A lone cysteine sits just beyond the end of a β-strand in the target, an RNA-binding S4 domain-containing protein from Roseobacteraceae. The binder is a nanobody whose CDR3 lies along that strand and against the cysteine. Every structure and every effect on binding described here is a computational prediction, and none has been measured.

Target sequence: MTDSSGIPSMRIDKWLWHARFFKTRGRASEIAGSGGLRVNGARISKPAHLVRVGDVLTFQQERQTRIVEITRMTERRGPAPEAQSAYIDCSPEPVHDPGAPQSLPGRPDKKQRRQARQSGLGRLE

Starting nanobody, numbered sequentially along the chain: QVQLVESGGGLVQAGDSLTLSCAASGRTSSIHRMGWFRQHPGKEREFVASILSSDGITYYADSVKGRFTISRDDVKNMVYLQMNSLKPEDTAVYYCAAIALREGYTVRKATLYWGQGTQVTVSS

The cysteine is Cys90, and the nanobody meets it with Ile99 and Ala110. The backbones of Arg108 and Ala110 hydrogen-bond to the backbone of target Asp89, while Leu101 rests on the neighbouring Ile88. From CDR1, His32 and Arg33 engage target Glu69, and in the framework Glu44 and Phe47 reach target Arg38 and Asn40.

The first step, K109R in CDR3, is predicted to leave binding about the same. Lys109 only grazes target Ile88 and Asp89, whereas the arginine forms a salt bridge with Asp89 in a shifted pose. An exposed ion pair often gains little over the same charges in water, which may be the case here. The starting design remains the running best.

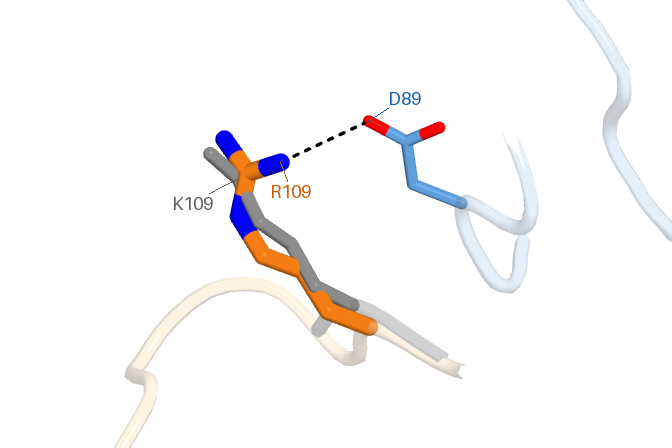
K109R beside target Asp89, with the old side chain in gray, the new one in orange and the target in blue. These views use one predicted model apiece and draw its polar contacts as dashes; a bond that most other predictions lack is treated as absent in the text.

Next door, A110Q is predicted to impair binding severely. Ala110 hydrogen-bonds to target Asp89 through its backbone and touches Cys90, but with glutamine the nanobody has no reliable placement. Backbone pairing holds two chains close, so there is probably little room for a longer side chain. Alanine stays.

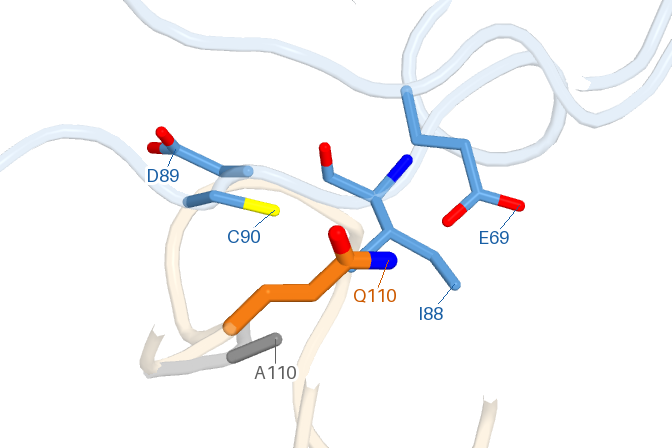
A110Q laid onto the earlier pose, with target Glu69, Ile88, Asp89 and Cys90.

R33F/Y59F, spanning CDR1 and CDR2, brings a large predicted impairment of binding. Both original residues lie against target Gly54, and Arg33 also forms a salt bridge with Glu69. The variant yields no dependable complex and is dropped. Losing the charge seems a bigger disturbance than losing a tyrosine hydroxyl, but the step cannot separate them.

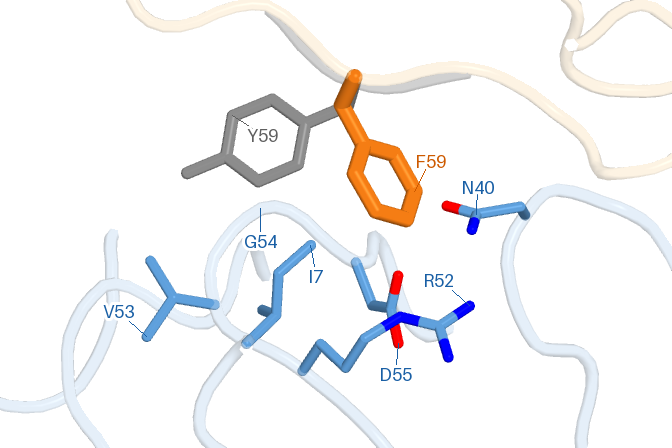
Y59F laid onto the earlier pose, near target Asn40, Arg52, Val53, Gly54 and Asp55.

With I99P/L101W in CDR3, binding is predicted to be greatly impaired. Ile99 and Leu101 cover target Cys90 and Ile88, and their replacements leave the docking uncertain. Proline constrains the backbone and tryptophan needs far more space than leucine, so either could spoil the fit. Neither is kept.

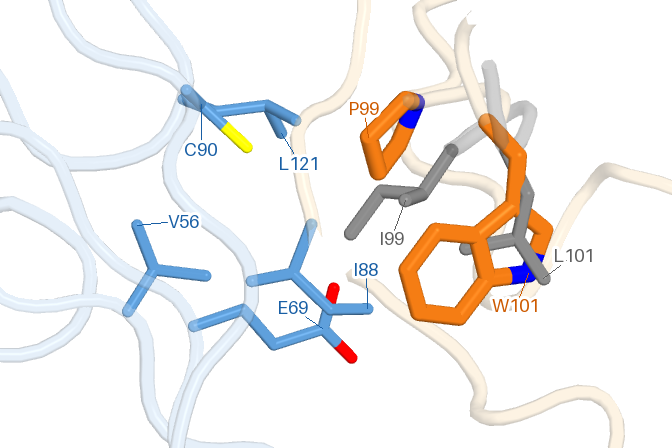
I99P/L101W among target Val56, Glu69, Ile88, Cys90 and Leu121.

Y59M on its own is predicted to improve binding and gives a new running best. Methionine lies against target Gly54 just as tyrosine does, though the pose moves. Glycine leaves the strand's backbone exposed, and a flexible nonpolar chain may settle onto it more easily than a rigid ring. The contacts alone do not explain the gain.

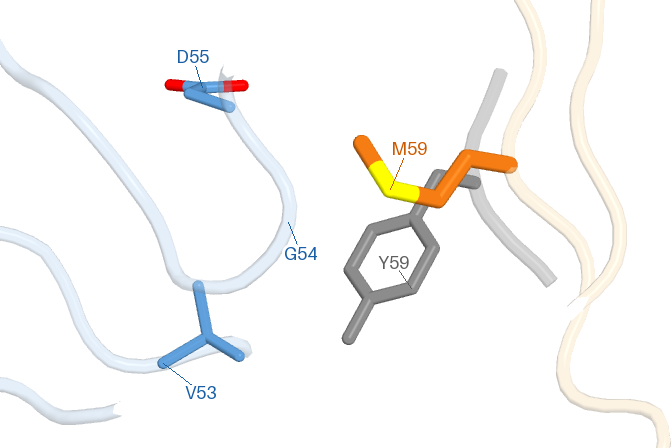
Y59M with target Val53, Gly54 and Asp55.

Added to that design, R33H/A110V is predicted to impair binding sharply, and is discarded. Arg33 presses against target Glu69 and pairs with its charge, Ala110 bonds to the Asp89 backbone, and the variant has no trustworthy pose. Histidine is shorter than arginine and mostly neutral, while valine adds a branch close to the backbone. Either could be responsible.

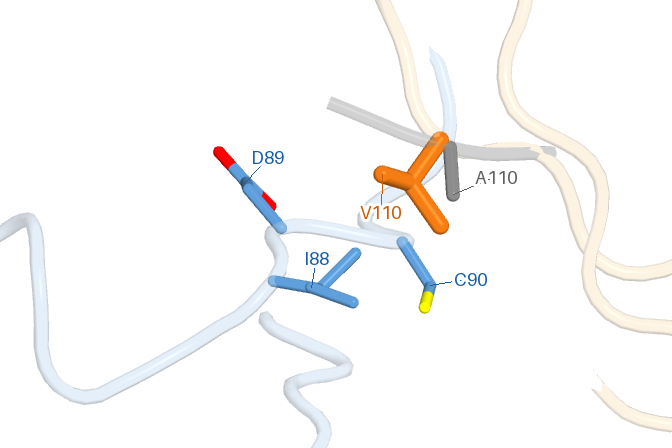
A110V laid onto the earlier pose, with target Ile88, Asp89 and Cys90.

For R33S/R102F, the prediction is a major impairment of binding. The two arginines form salt bridges with target Glu69 and Glu93 respectively, which neither serine nor phenylalanine can do, and no convincing complex emerges. Positive charge plausibly matters on this acidic surface, although neither arginine is tested alone. Both are retained.

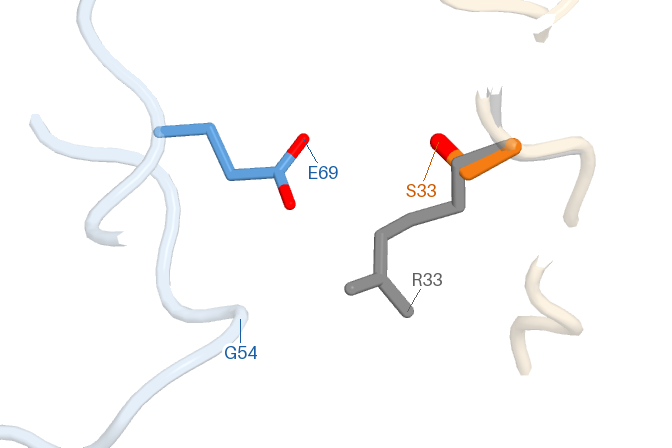
R33S laid onto the earlier pose, with target Gly54 and Glu69.

A110S is predicted to impair binding heavily. Serine could in principle make the same backbone bond to target Asp89, yet the model cannot place this nanobody with assurance. Together with the glutamine result, this suggests a spot that is both cramped and unwelcoming to polar groups, where even an added hydroxyl is costly. Ala110 is kept.

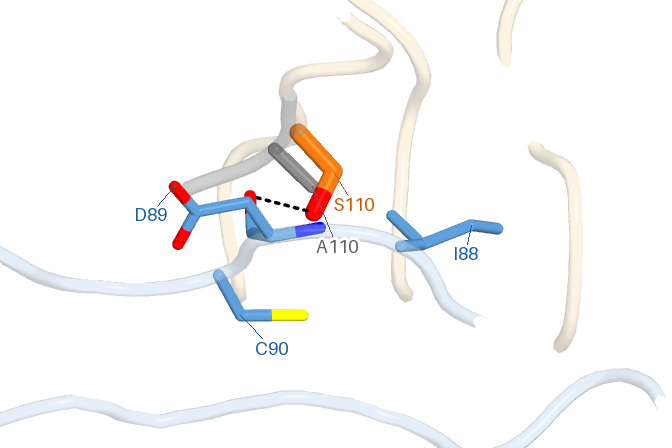
A110S with target Ile88, Asp89 and Cys90.

The next step, I99L, carries a steep predicted impairment of binding. Leucine still touches target Cys90, but the pose shifts. Nanobody Arg33 gains contact with Gly54, while Lys109 loses the salt bridge it makes with Asp89 in the running best. The two side chains are isomers, so the position of the branch appears to matter, and isoleucine stays.

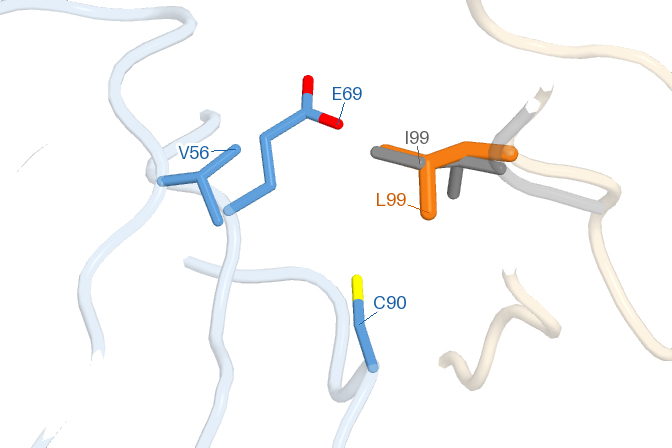
I99L with target Val56, Glu69 and Cys90.

Binding is predicted to be strongly impaired by H32Y/M59K. His32 hydrogen-bonds to target Glu69 and leans on Ile88, Met59 covers Gly54, and with both replaced the binding mode is unresolved. Tyrosine may be too long for the histidine's hydrogen bond, or lysine's charge may sit poorly near target Arg52. The pair is set aside.

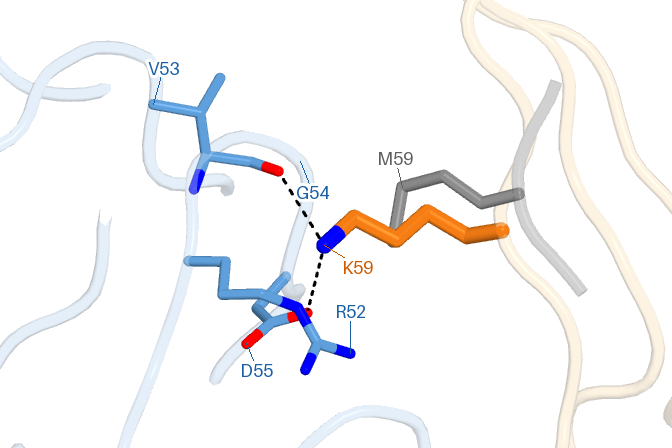
M59K with target Arg52, Val53, Gly54 and Asp55.

M59N/A110W is predicted to impair binding drastically, and the running best stands. No credible pose replaces the one in which Met59 meets target Gly54 and Ala110 pairs with Asp89. Tryptophan is an obvious suspect where even serine is poorly tolerated, though the shorter, polar asparagine may contribute too.

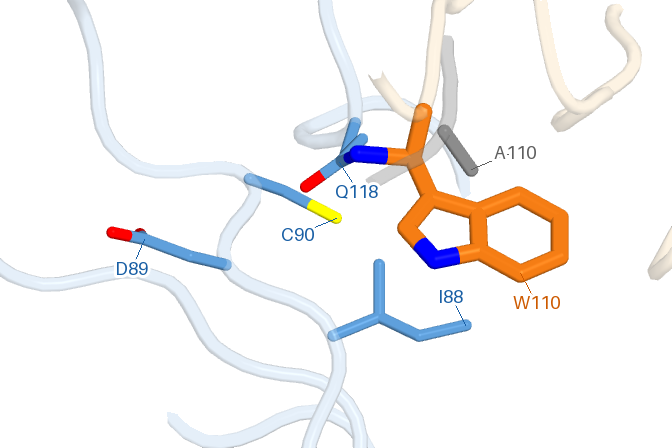
A110W with target Ile88, Asp89, Cys90 and Gln118.

Two CDR3 changes together, T106G/R108T, are predicted to improve binding, and both join the running best. Thr106 has no consistent partner, and glycine merely brushes target Gln84. Thr108 preserves the arginine's contact with Ile88 and its backbone bond to Asp89. Between them, Val107 gains contact with target Tyr87 and Asp89 as the pose adjusts. Glycine may free the loop to turn, and threonine favors strand geometry, but the credit cannot be divided.

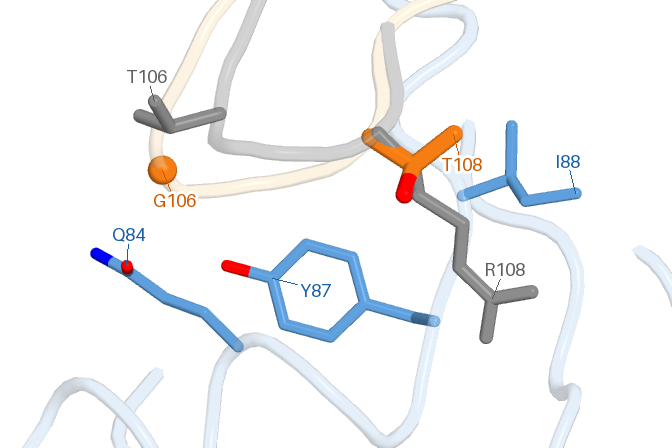
T106G/R108T near target Gln84, Tyr87 and Ile88, with the old binder laid onto the new pose.

L112I, further along CDR3, is predicted to improve binding and is carried forward. Leu112 lies against target Gly120 and Leu121, whereas isoleucine contacts Cys90. Branching nearer the backbone apparently directs its nonpolar bulk toward the cysteine, complementing nanobody Ile99.

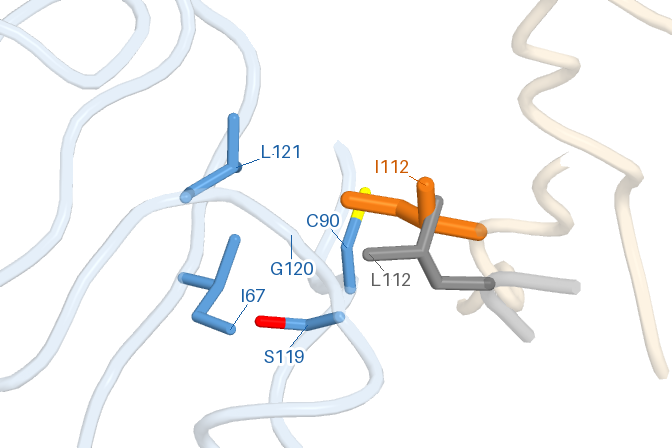
L112I among target Ile67, Cys90, Ser119, Gly120 and Leu121.

From this running best, I99F is predicted to impair binding greatly. Phenylalanine keeps the contact with target Cys90 and also reaches Val56, so touching more of the target is no guarantee of a better design. The ring may crowd a space suited to isoleucine, although the contacts do not show the cause. The change is dropped.

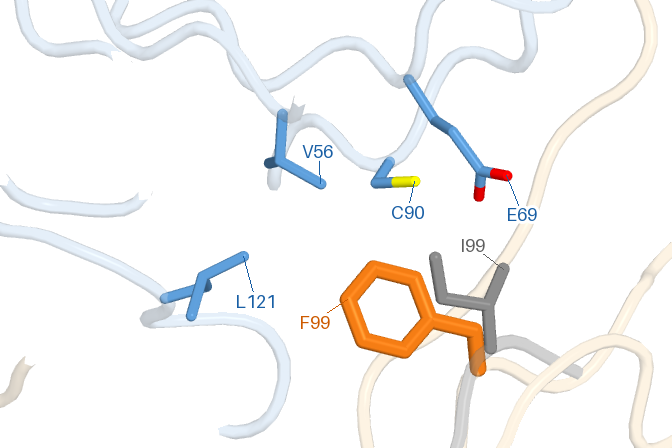
I99F with target Val56, Glu69, Cys90 and Leu121.

H32V produces a severe predicted impairment of binding. His32 touches target Glu69 and Ile88 and hydrogen-bonds to the glutamate, while the valine variant finds no well-defined position. Valine's side chain lacks both the reach and the hydrogen-bond donor, which probably explains the loss. This single change isolates the value of His32, which stays.

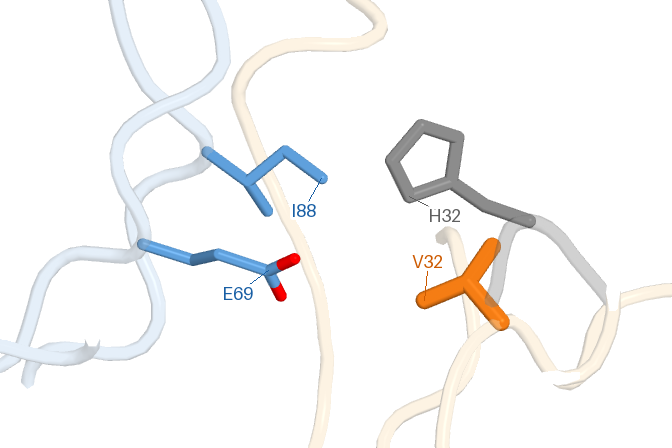
H32V with target Glu69 and Ile88.

I99L, now on a background that includes Gly106, Thr108 and Ile112, is again predicted to impair binding by a wide margin. The pose shifts so that leucine leaves target Cys90 and only skims Ser103 and Leu104, and nanobody Val107 loses its contact with Asp89. The preference for Ile99 thus holds in both backgrounds, and it is retained.

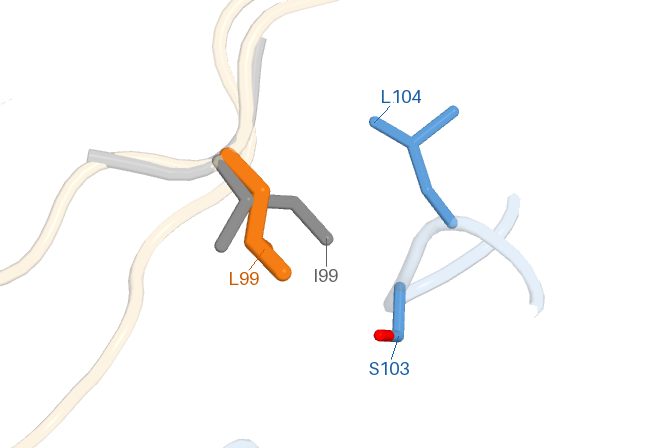
I99L near target Ser103 and Leu104, with the old binder laid onto the new pose.

With I112E, binding is predicted to be badly impaired. Ile112 sits against target Cys90, and the glutamate variant cannot be docked reliably. Both leucine and isoleucine support a complex from this position, so the likely problem is a charge forced into nonpolar surroundings. Isoleucine is kept.

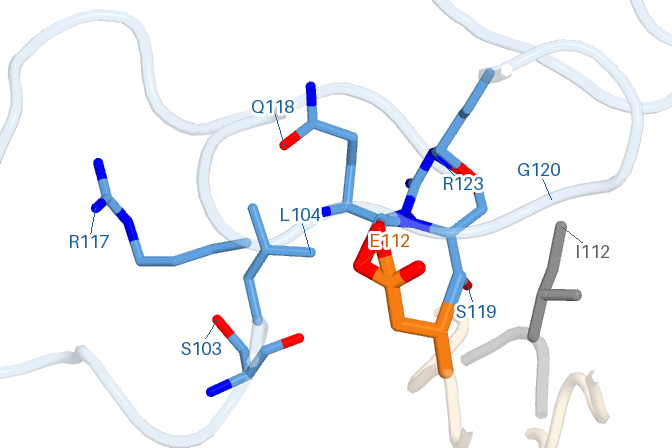
I112E with target Ser103, Leu104, Arg117, Gln118, Ser119, Gly120 and Arg123.

The best design overall carries Y59M/T106G/R108T/L112I. It is predicted to bind far better than the starting nanobody, and its interface is modelled with confidence.

Final sequence: QVQLVESGGGLVQAGDSLTLSCAASGRTSSIHRMGWFRQHPGKEREFVASILSSDGITMYADSVKGRFTISRDDVKNMVYLQMNSLKPEDTAVYYCAAIALREGYGVTKATIYWGQGTQVTVSS

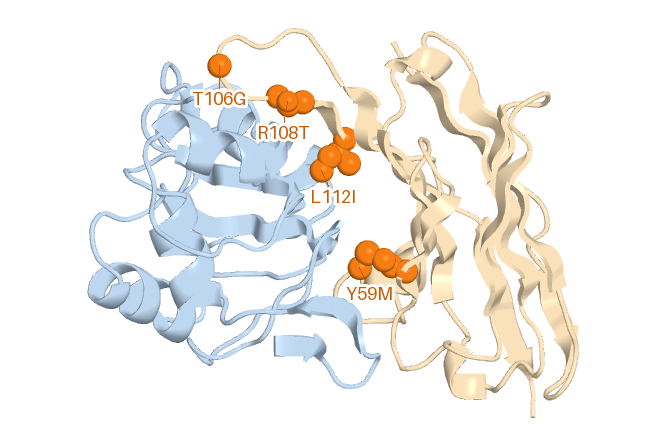
The final complex, with the target in pale blue, the nanobody in pale orange and side chains that differ from the start as orange spheres.

The predictions favor a binder whose CDR3 pairs backbone to backbone with target Asp89, through positions 108 and 110. Position 110 does best as alanine, while 108 works as threonine, introduced together with Gly106. Compact nonpolar side chains cover the surrounding target surface: Ile99 and Ile112 on Cys90, Leu101 on Ile88, and Val107 on Gln84, Tyr87 and Asp89. Target Glu69 is best served by the hydrogen bond from His32 and, on less direct evidence, the positive charge of Arg33. Over Gly54, methionine at 59 is preferred to tyrosine. The framework completes the interface, with Glu44 at target Arg38, Phe47 at Asn40, and Phe37 and Trp114 at Leu121, though none of these is varied.

The predictions argue against larger or more polar residues at 110, leucine or an aromatic ring at 99, a negative charge at 112, and giving up the polar contacts with Glu69. They show no clear benefit from arginine at 109. Around Cys90, they reward the exact shape of a side chain more than its size.